User: The target is an HTH HARE-type domain-containing protein from Actinomycetes: MSAPDLNPNPDPNAAAAWMAARIEERGWLPQDLAVQHIAKHFGKDLTYTNESGNPAISRKVLAAFRQLTEGTVIWERGAKEWRRRPRDPAARQSD

The starting nanobody, numbered sequentially, is: EVQLVESGGGLVQPGGSLRLSCAASGRTSRIYQMAWFRQAPGQEREFVAGIGLITGRTLYADSVRGRFTNSRDNSKNTLYLQMNSLRAEDTAVYYCAAGRRVIFREELYRSDMDYWGQGTLVTVSS

Here is the predicted structure of the unmutated complex.
Amino acid sequence: MSAPDLNPNPDPNAAAAWMAARIEERGWLPQDLAVQHIAKHFGKDLTYTNESGNPAISRKVLAAFRQLTEGTVIWERGAKEWRRRPRDPAARQSD
Amino acid sequence: EVQLVESGGGLVQPGGSLRLSCAASGRTSRIYQMAWFRQAPGQEREFVAGIGLITGRTLYADSVRGRFTNSRDNSKNTLYLQMNSLRAEDTAVYYCAAGRRVIFREELYRSDMDYWGQGTLVTVSS
Repeated sequence: MSAPDLNPNPDPNAAAAWMAARIEERGWLPQDLAVQHIAKHFGKDLTYTNESGNPAISRKVLAAFRQLTEGTVIWERGAKEWRRRPRDPAARQSD
Repeated sequence: EVQLVESGGGLVQPGGSLRLSCAASGRTSRIYQMAWFRQAPGQEREFVAGIGLITGRTLYADSVRGRFTNSRDNSKNTLYLQMNSLRAEDTAVYYCAAGRRVIFREELYRSDMDYWGQGTLVTVSS
């Protein structure tokens, strides 16, 4: 008995919070690890197969993640991962 | 909306202890950061202690580190601040605050917080 991820109300905010927690704990989060974890533990409806045939995280989850982490996380295109934003002088142009 | 109600303030002698409580209600499912700030008369509101609600990571201003402890009771949706070894300079109105963003910095600013309580007065005096 046995599909522990039967969630009739998938929650993009919960998946996004997990992504943020992973970065807080480890400093970084690879996209392929994130999509696999989200499908398994938060529900397949929060992922999809993109036009290249690869698993991808839904736009709703990514939008929630960007709101949660606004200004505190960067995307590293070459490594395909999110990381904590390093000390960034341009990002501290506050006024 | 989210409402925060502080309690537990009062008069205490130097060296004494108090425990502040902050009860959160409303749409709390999207709160990911909570904190205590304080404001003494004529001073700016300053950061005291913070706790991240996803991982439980705690942060403390240097002036209170080792004397104050944040903790949370998830079943009661309540944040606590245990204040030990109180000093006259701890006299202030203490505010509970909550934010919708996860903050990875080692300090929290007022601009990180989206919701504020009404405050509870702590007076440390002989």

Expert: All structures and binding outcomes here come from computation, not experiment.

User: What does R30G/T55A do?

Expert: It is predicted to bind far worse, so the starting design remains the template. Binder Arg30 rests against target Asn13, while Thr55 in CDR2 contacts target Ala21, Glu24 and Glu25 and hydrogen-bonds to Glu24. Alanine lacks the hydroxyl for such a bond, but the candidate has no reliable pose to confirm a cause.

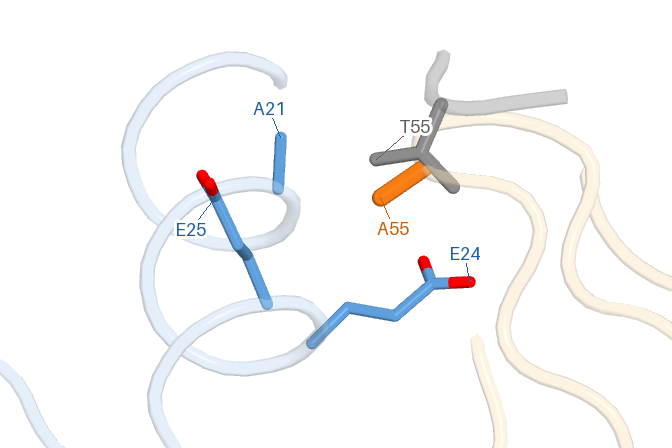
T55A beside target Ala21, Glu24 and Glu25, with the old side chain gray, the new one orange and the target blue. Only one of the repeated predictions is pictured each time, with dashes for its possible hydrogen bonds; the text follows the consensus of the predictions, so the two can differ.

User: And I54V/R105D/Y109R/R110A?

Expert: Predicted affinity is far higher, making this the template. In CDR3, Asp105 and the unchanged Asp112 gain salt bridges to target Arg87. Arg109 pairs with target Asp95 and lies against Arg87 and Arg92 despite their like charge. Val54 keeps target Ala21 but loses Ala17, and position 110 stays unengaged. The new CDR3 contacts plausibly help, though no mutation is isolated.

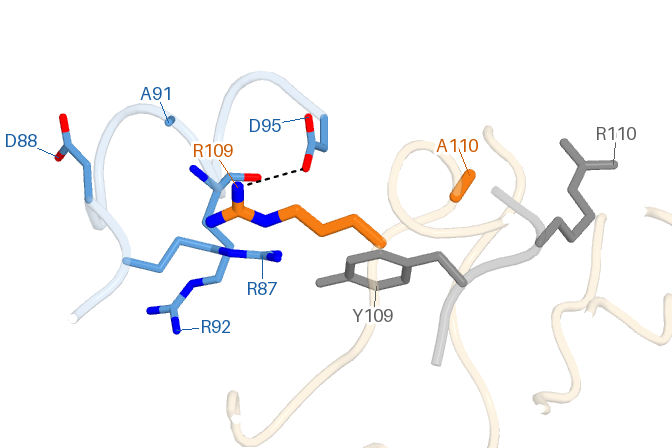
Y109R and R110A with target Arg87, Arg92 and Asp95.

User: What about V102T/D112Y?

Expert: It scores far below the template and cannot be placed confidently. Binder Val102 touches target Ala20 and Leu68, with backbone hydrogen bonds to Leu68 and Thr72. Threonine may be too polar there, and tyrosine cannot reproduce Asp112's salt bridge.

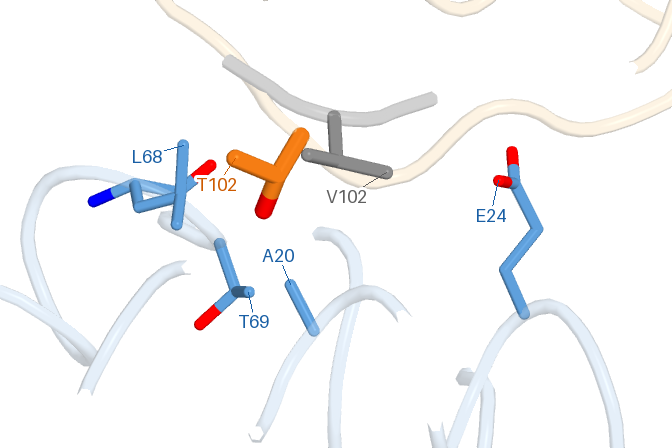
V102T laid onto the template's pose, near target Ala20 and Leu68.

User: How does R57D/V102I/F104I/R109K fare?

Expert: It is predicted to bind far worse, with an uncertain pose. Binder Arg57 forms a salt bridge with target Glu24, which aspartate would likely repel. Phe104 nestles among target Ile23, Glu24, Thr72, Val73 and Arg84, where isoleucine may fit poorly. Even the conservative changes at 102 and 109 could contribute.

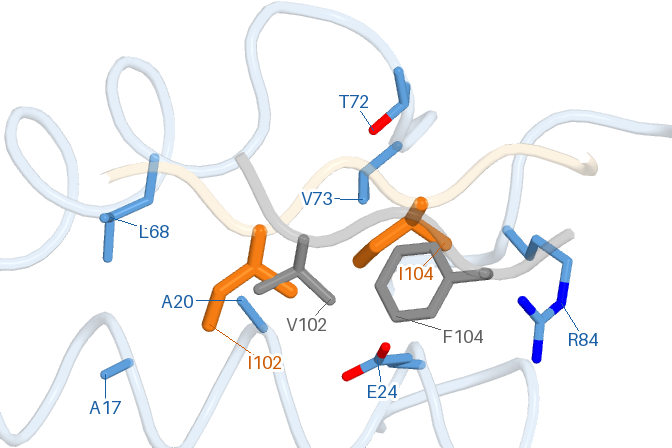
F104I and V102I near target Glu24, Leu68 and Val73.

User: And F104A/R109F?

Expert: The pair is computed to be highly unfavorable, and no dependable pose emerges. Alanine would leave Phe104's site largely empty, while phenylalanine at 109 cannot pair with target Asp95.

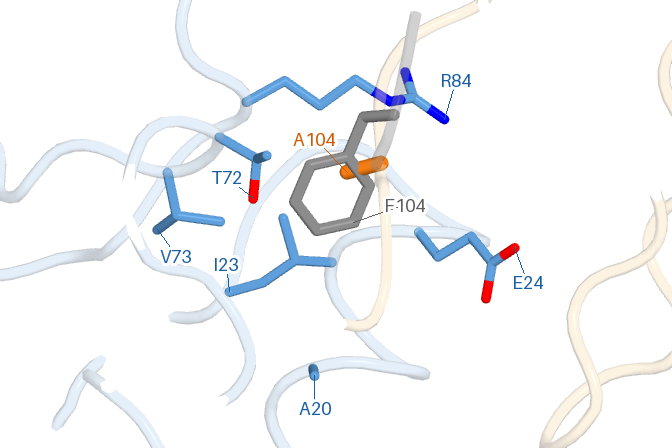
F104A with target Ile23, Val73 and Arg84.

User: What happens with Q33S/V54I/F104M/D105R?

Expert: Predicted affinity is far lower, and the placement is unclear. Flexible methionine replaces Phe104's flat ring, and Asp105 loses the charge that pairs with target Arg87. Binder Gln33 has no stable contact to lose, and Ile54 restores the starting residue.

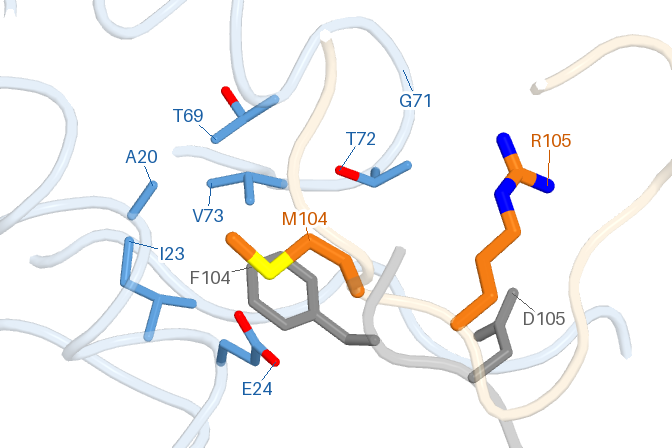
F104M and D105R with target Ile23, Glu24 and Val73.

User: What about Q33L/T58L?

Expert: This candidate scores above the template and replaces it. Neither position, in CDR1 and CDR2 respectively, contacts the target consistently before or after. Binder Val54 gains target Ala17, hinting at a loop adjustment, but the contacts do not really explain the improvement.

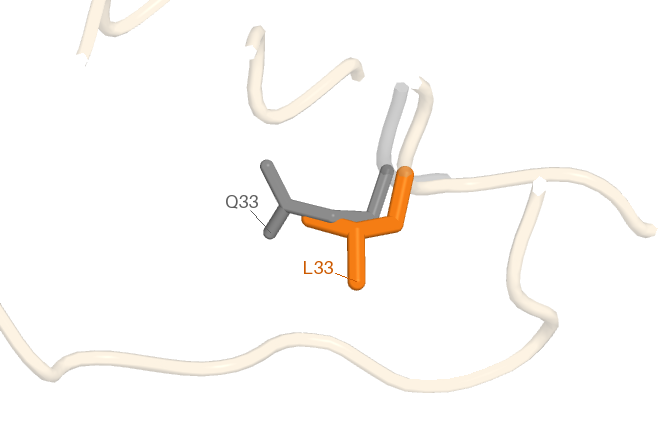
Q33L, with no target residue close enough to draw.

User: And T55S/R101K/D105S/L108T?

Expert: It is predicted to bind far worse, without a trustworthy pose. Binder Arg101 lies against target Leu68 and Glu70 and hydrogen-bonds to Glu70's backbone, which lysine may not reproduce. Serine removes Thr55's methyl and Asp105's charge, while Leu108 only grazes target Arg87 to begin with.

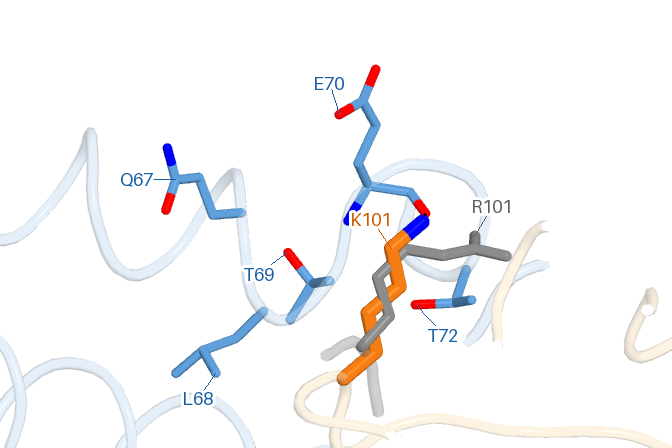
R101K near target Leu68 and Glu70.

User: How about Y32L/T55R?

Expert: It scores far below the template, and its pose is unresolved. Binder Tyr32 in CDR1 leans on target Ala17 and Leu68, which leucine may cover less well. Arginine could complement the glutamates near position 55, but may not fit threonine's place against the helix.

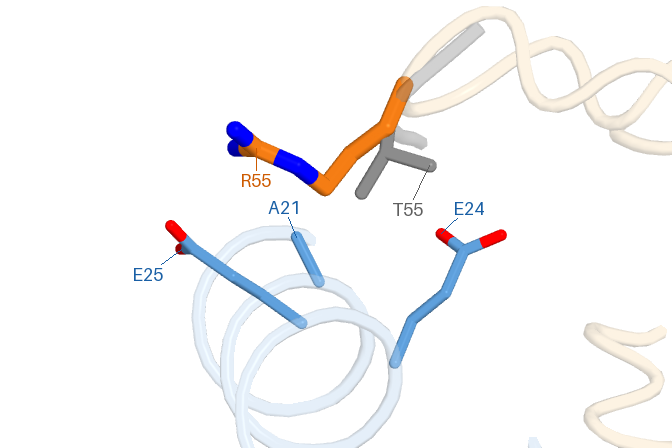
T55R beside target Ala21, Glu24 and Glu25.

User: What does R57N/R101L do?

Expert: Predicted affinity is far lower, with no convincing placement. Asparagine cannot form Arg57's salt bridge to target Glu24, and leucine's side chain cannot hydrogen-bond to the backbone of target Glu70.

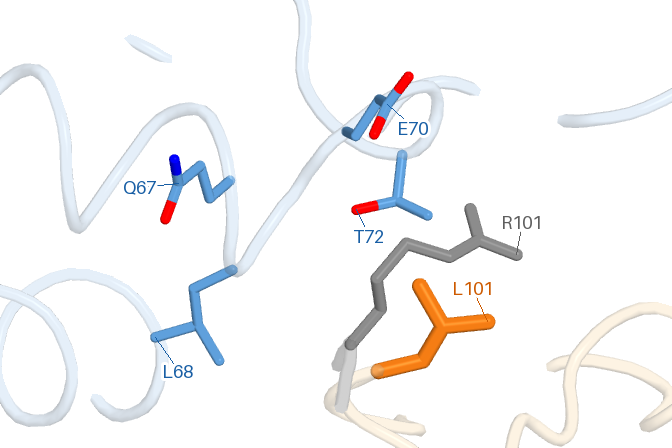
R101L laid onto the template's pose, near target Leu68 and Glu70.

User: And R30L/V54R/F104Y/D105Y?

Expert: The set is computed to be strongly unfavorable, leaving the pose in doubt. Arginine at 54 brings bulk and charge to target Ala17 and Ala21, and Tyr104 adds a hydroxyl that may not fit. The binder's contacts from Arg30 to target Asn13 and Asp105 to Arg87 are also at stake.

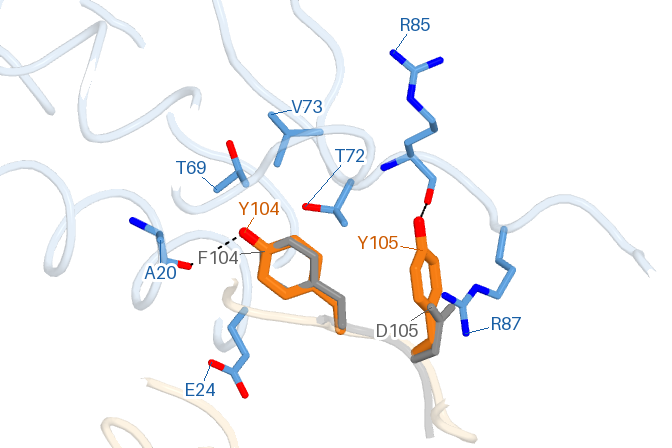
F104Y and D105Y with target Glu24, Val73 and Arg87.

User: What about G52S/D105A?

Expert: It is predicted to bind better and becomes the template. Binder Gly52 has no stable contact, whereas Ser52 hydrogen-bonds to target Glu24, joining Thr55 and Arg57. Ala105 gives up the salt bridge and merely brushes target Arg87. That bridge is evidently dispensable here, though neither mutation is tested alone.

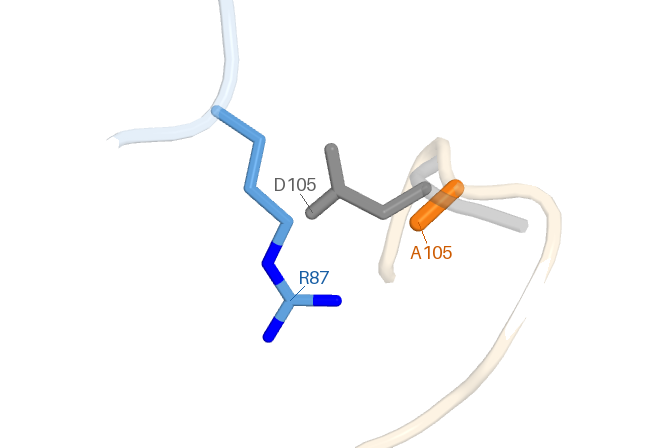
D105A beside target Arg87.

User: And R30S/A105R?

Expert: It scores below the template. Ser30 loses Arg30's faint contacts with target Asn13 and Gln67, and Arg105 just reaches target Ala91. Binder Glu107 loses its backbone hydrogen bond to target Arg87, and Arg109 also leaves Arg87, suggesting that the added positive charge disturbs this region.

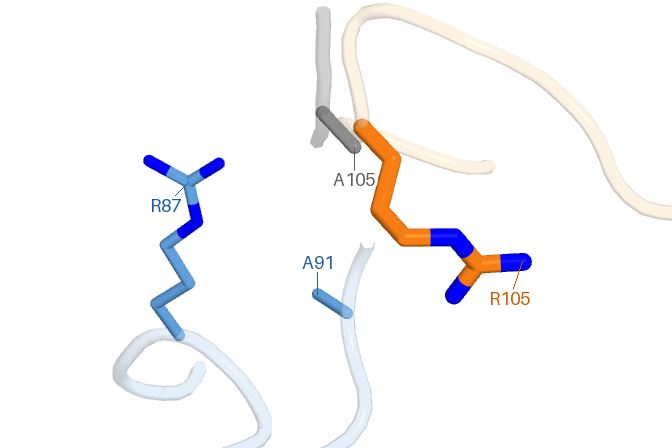
A105R near target Arg87 and Ala91.

User: How does T55K/F104L fare?

Expert: Predicted affinity is far lower, and no pose is reliable. Long lysine replaces compact Thr55 and its hydroxyl beside target Glu24. Leucine keeps position 104 hydrophobic but lacks the ring's shape.

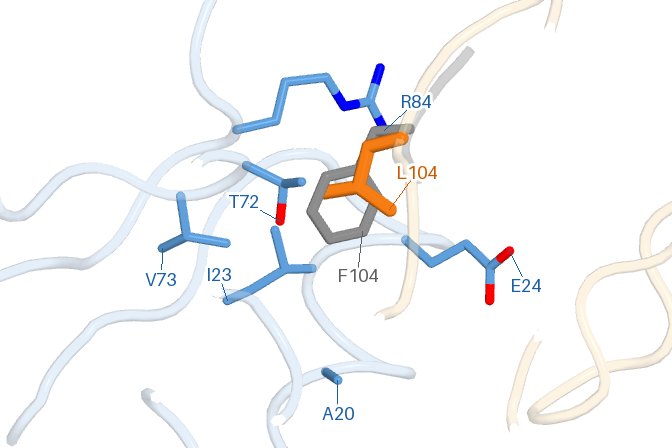
F104L with target Ile23, Val73 and Arg84.

User: What about F104G/R109E?

Expert: It is predicted to bind far worse, with no settled placement. Glycine removes the side chain at 104 entirely. Binder Arg109 now lies against target Arg87 and Ala90 and hydrogen-bonds to Asp88's backbone. Glutamate might suit Arg87's charge but is a poor hydrogen-bond donor.

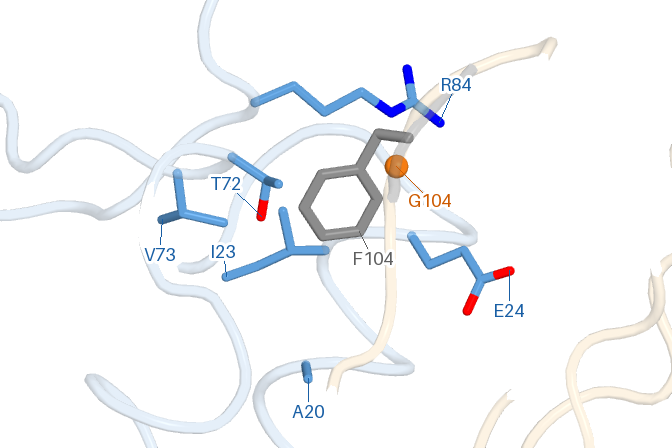
F104G with target Ile23, Val73 and Arg84.

User: And R101L/R109H?

Expert: This candidate scores far below the template. Leu101 still touches target Leu68 and Glu70 but loses the hydrogen bond to Glu70's backbone. His109 contacts target Arg87 and Arg92, trading the bond to Asp88's backbone for one to Arg87. Either lost bond may matter.

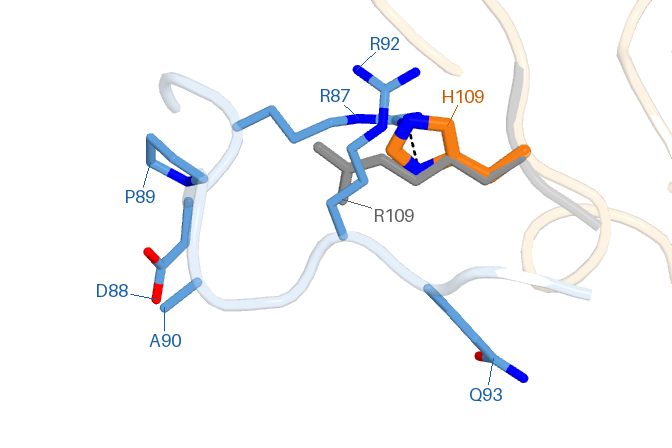
R109H near target Arg87, Asp88 and Arg92.

User: What does R57I/F104P do?

Expert: The pair is computed to be very unfavorable. Ile57 touches target Glu24 and Glu25 but forms no salt bridge. Pro104 keeps target Ile23, Glu24 and Arg84 while losing Thr72 and Val73. Binder Val102 gains a contact with Glu24, apparently too little to compensate.

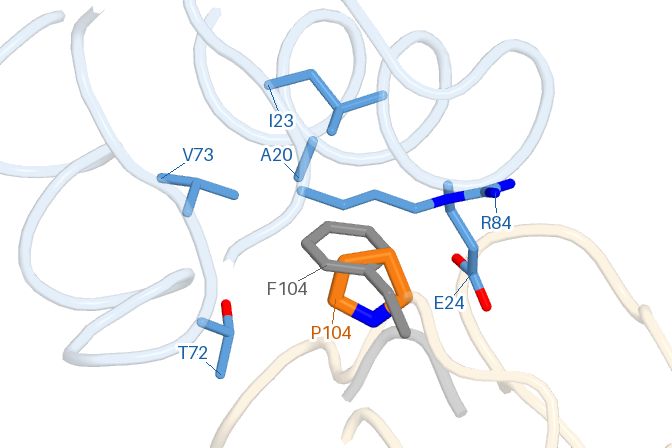
F104P with target Ile23, Glu24, Thr72 and Val73.

User: Which design is best overall?

Expert: The G52S/D105A candidate, which carries Q33L/G52S/I54V/T58L/R105A/Y109R/R110A relative to the start. It is predicted to bind far better than the starting design, with a confidently modelled interface.

Its sequence is: EVQLVESGGGLVQPGGSLRLSCAASGRTSRIYLMAWFRQAPGQEREFVAGISLVTGRLLYADSVRGRFTNSRDNSKNTLYLQMNSLRAEDTAVYYCAAGRRVIFAEELRASDMDYWGQGTLVTVSS

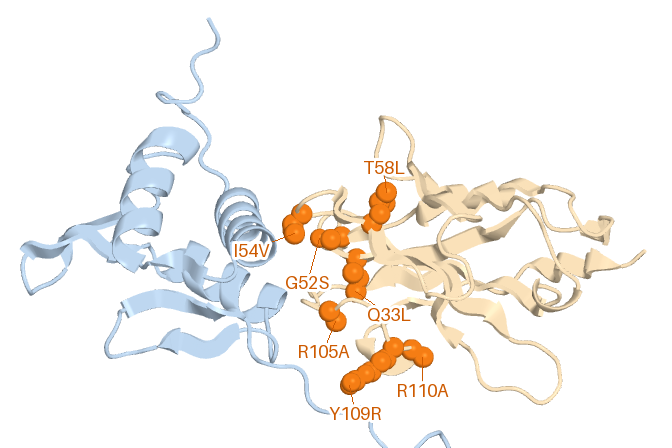
The final complex, with the target pale blue, the binder pale orange and side chains that differ from the start as orange spheres.

User: What does this target want from a binder?

Expert: The predictions favor surrounding target Glu24 with small hydroxyl residues at binder positions 52 and 55 and a positive Arg57. They favor hydrophobic contact from Val54 to target Ala17 and Ala21, and from Tyr32 and Val102 to target Leu68. Arg101 donates a hydrogen bond to the backbone of target Glu70, and Phe104's ring fills the site around target Ile23, Thr72 and Val73. At the target's Arg87 loop, the favored arrangement uses Asp112's negative charge, Glu107's backbone and Arg109's long, hydrogen-bonding side chain, while alanine suffices at 105.

The predictions argue against replacing Phe104 or Thr55, removing the arginines at 57, 101 and 109, or putting arginine at 105. Every candidate combines mutations, so these individual preferences remain inferences.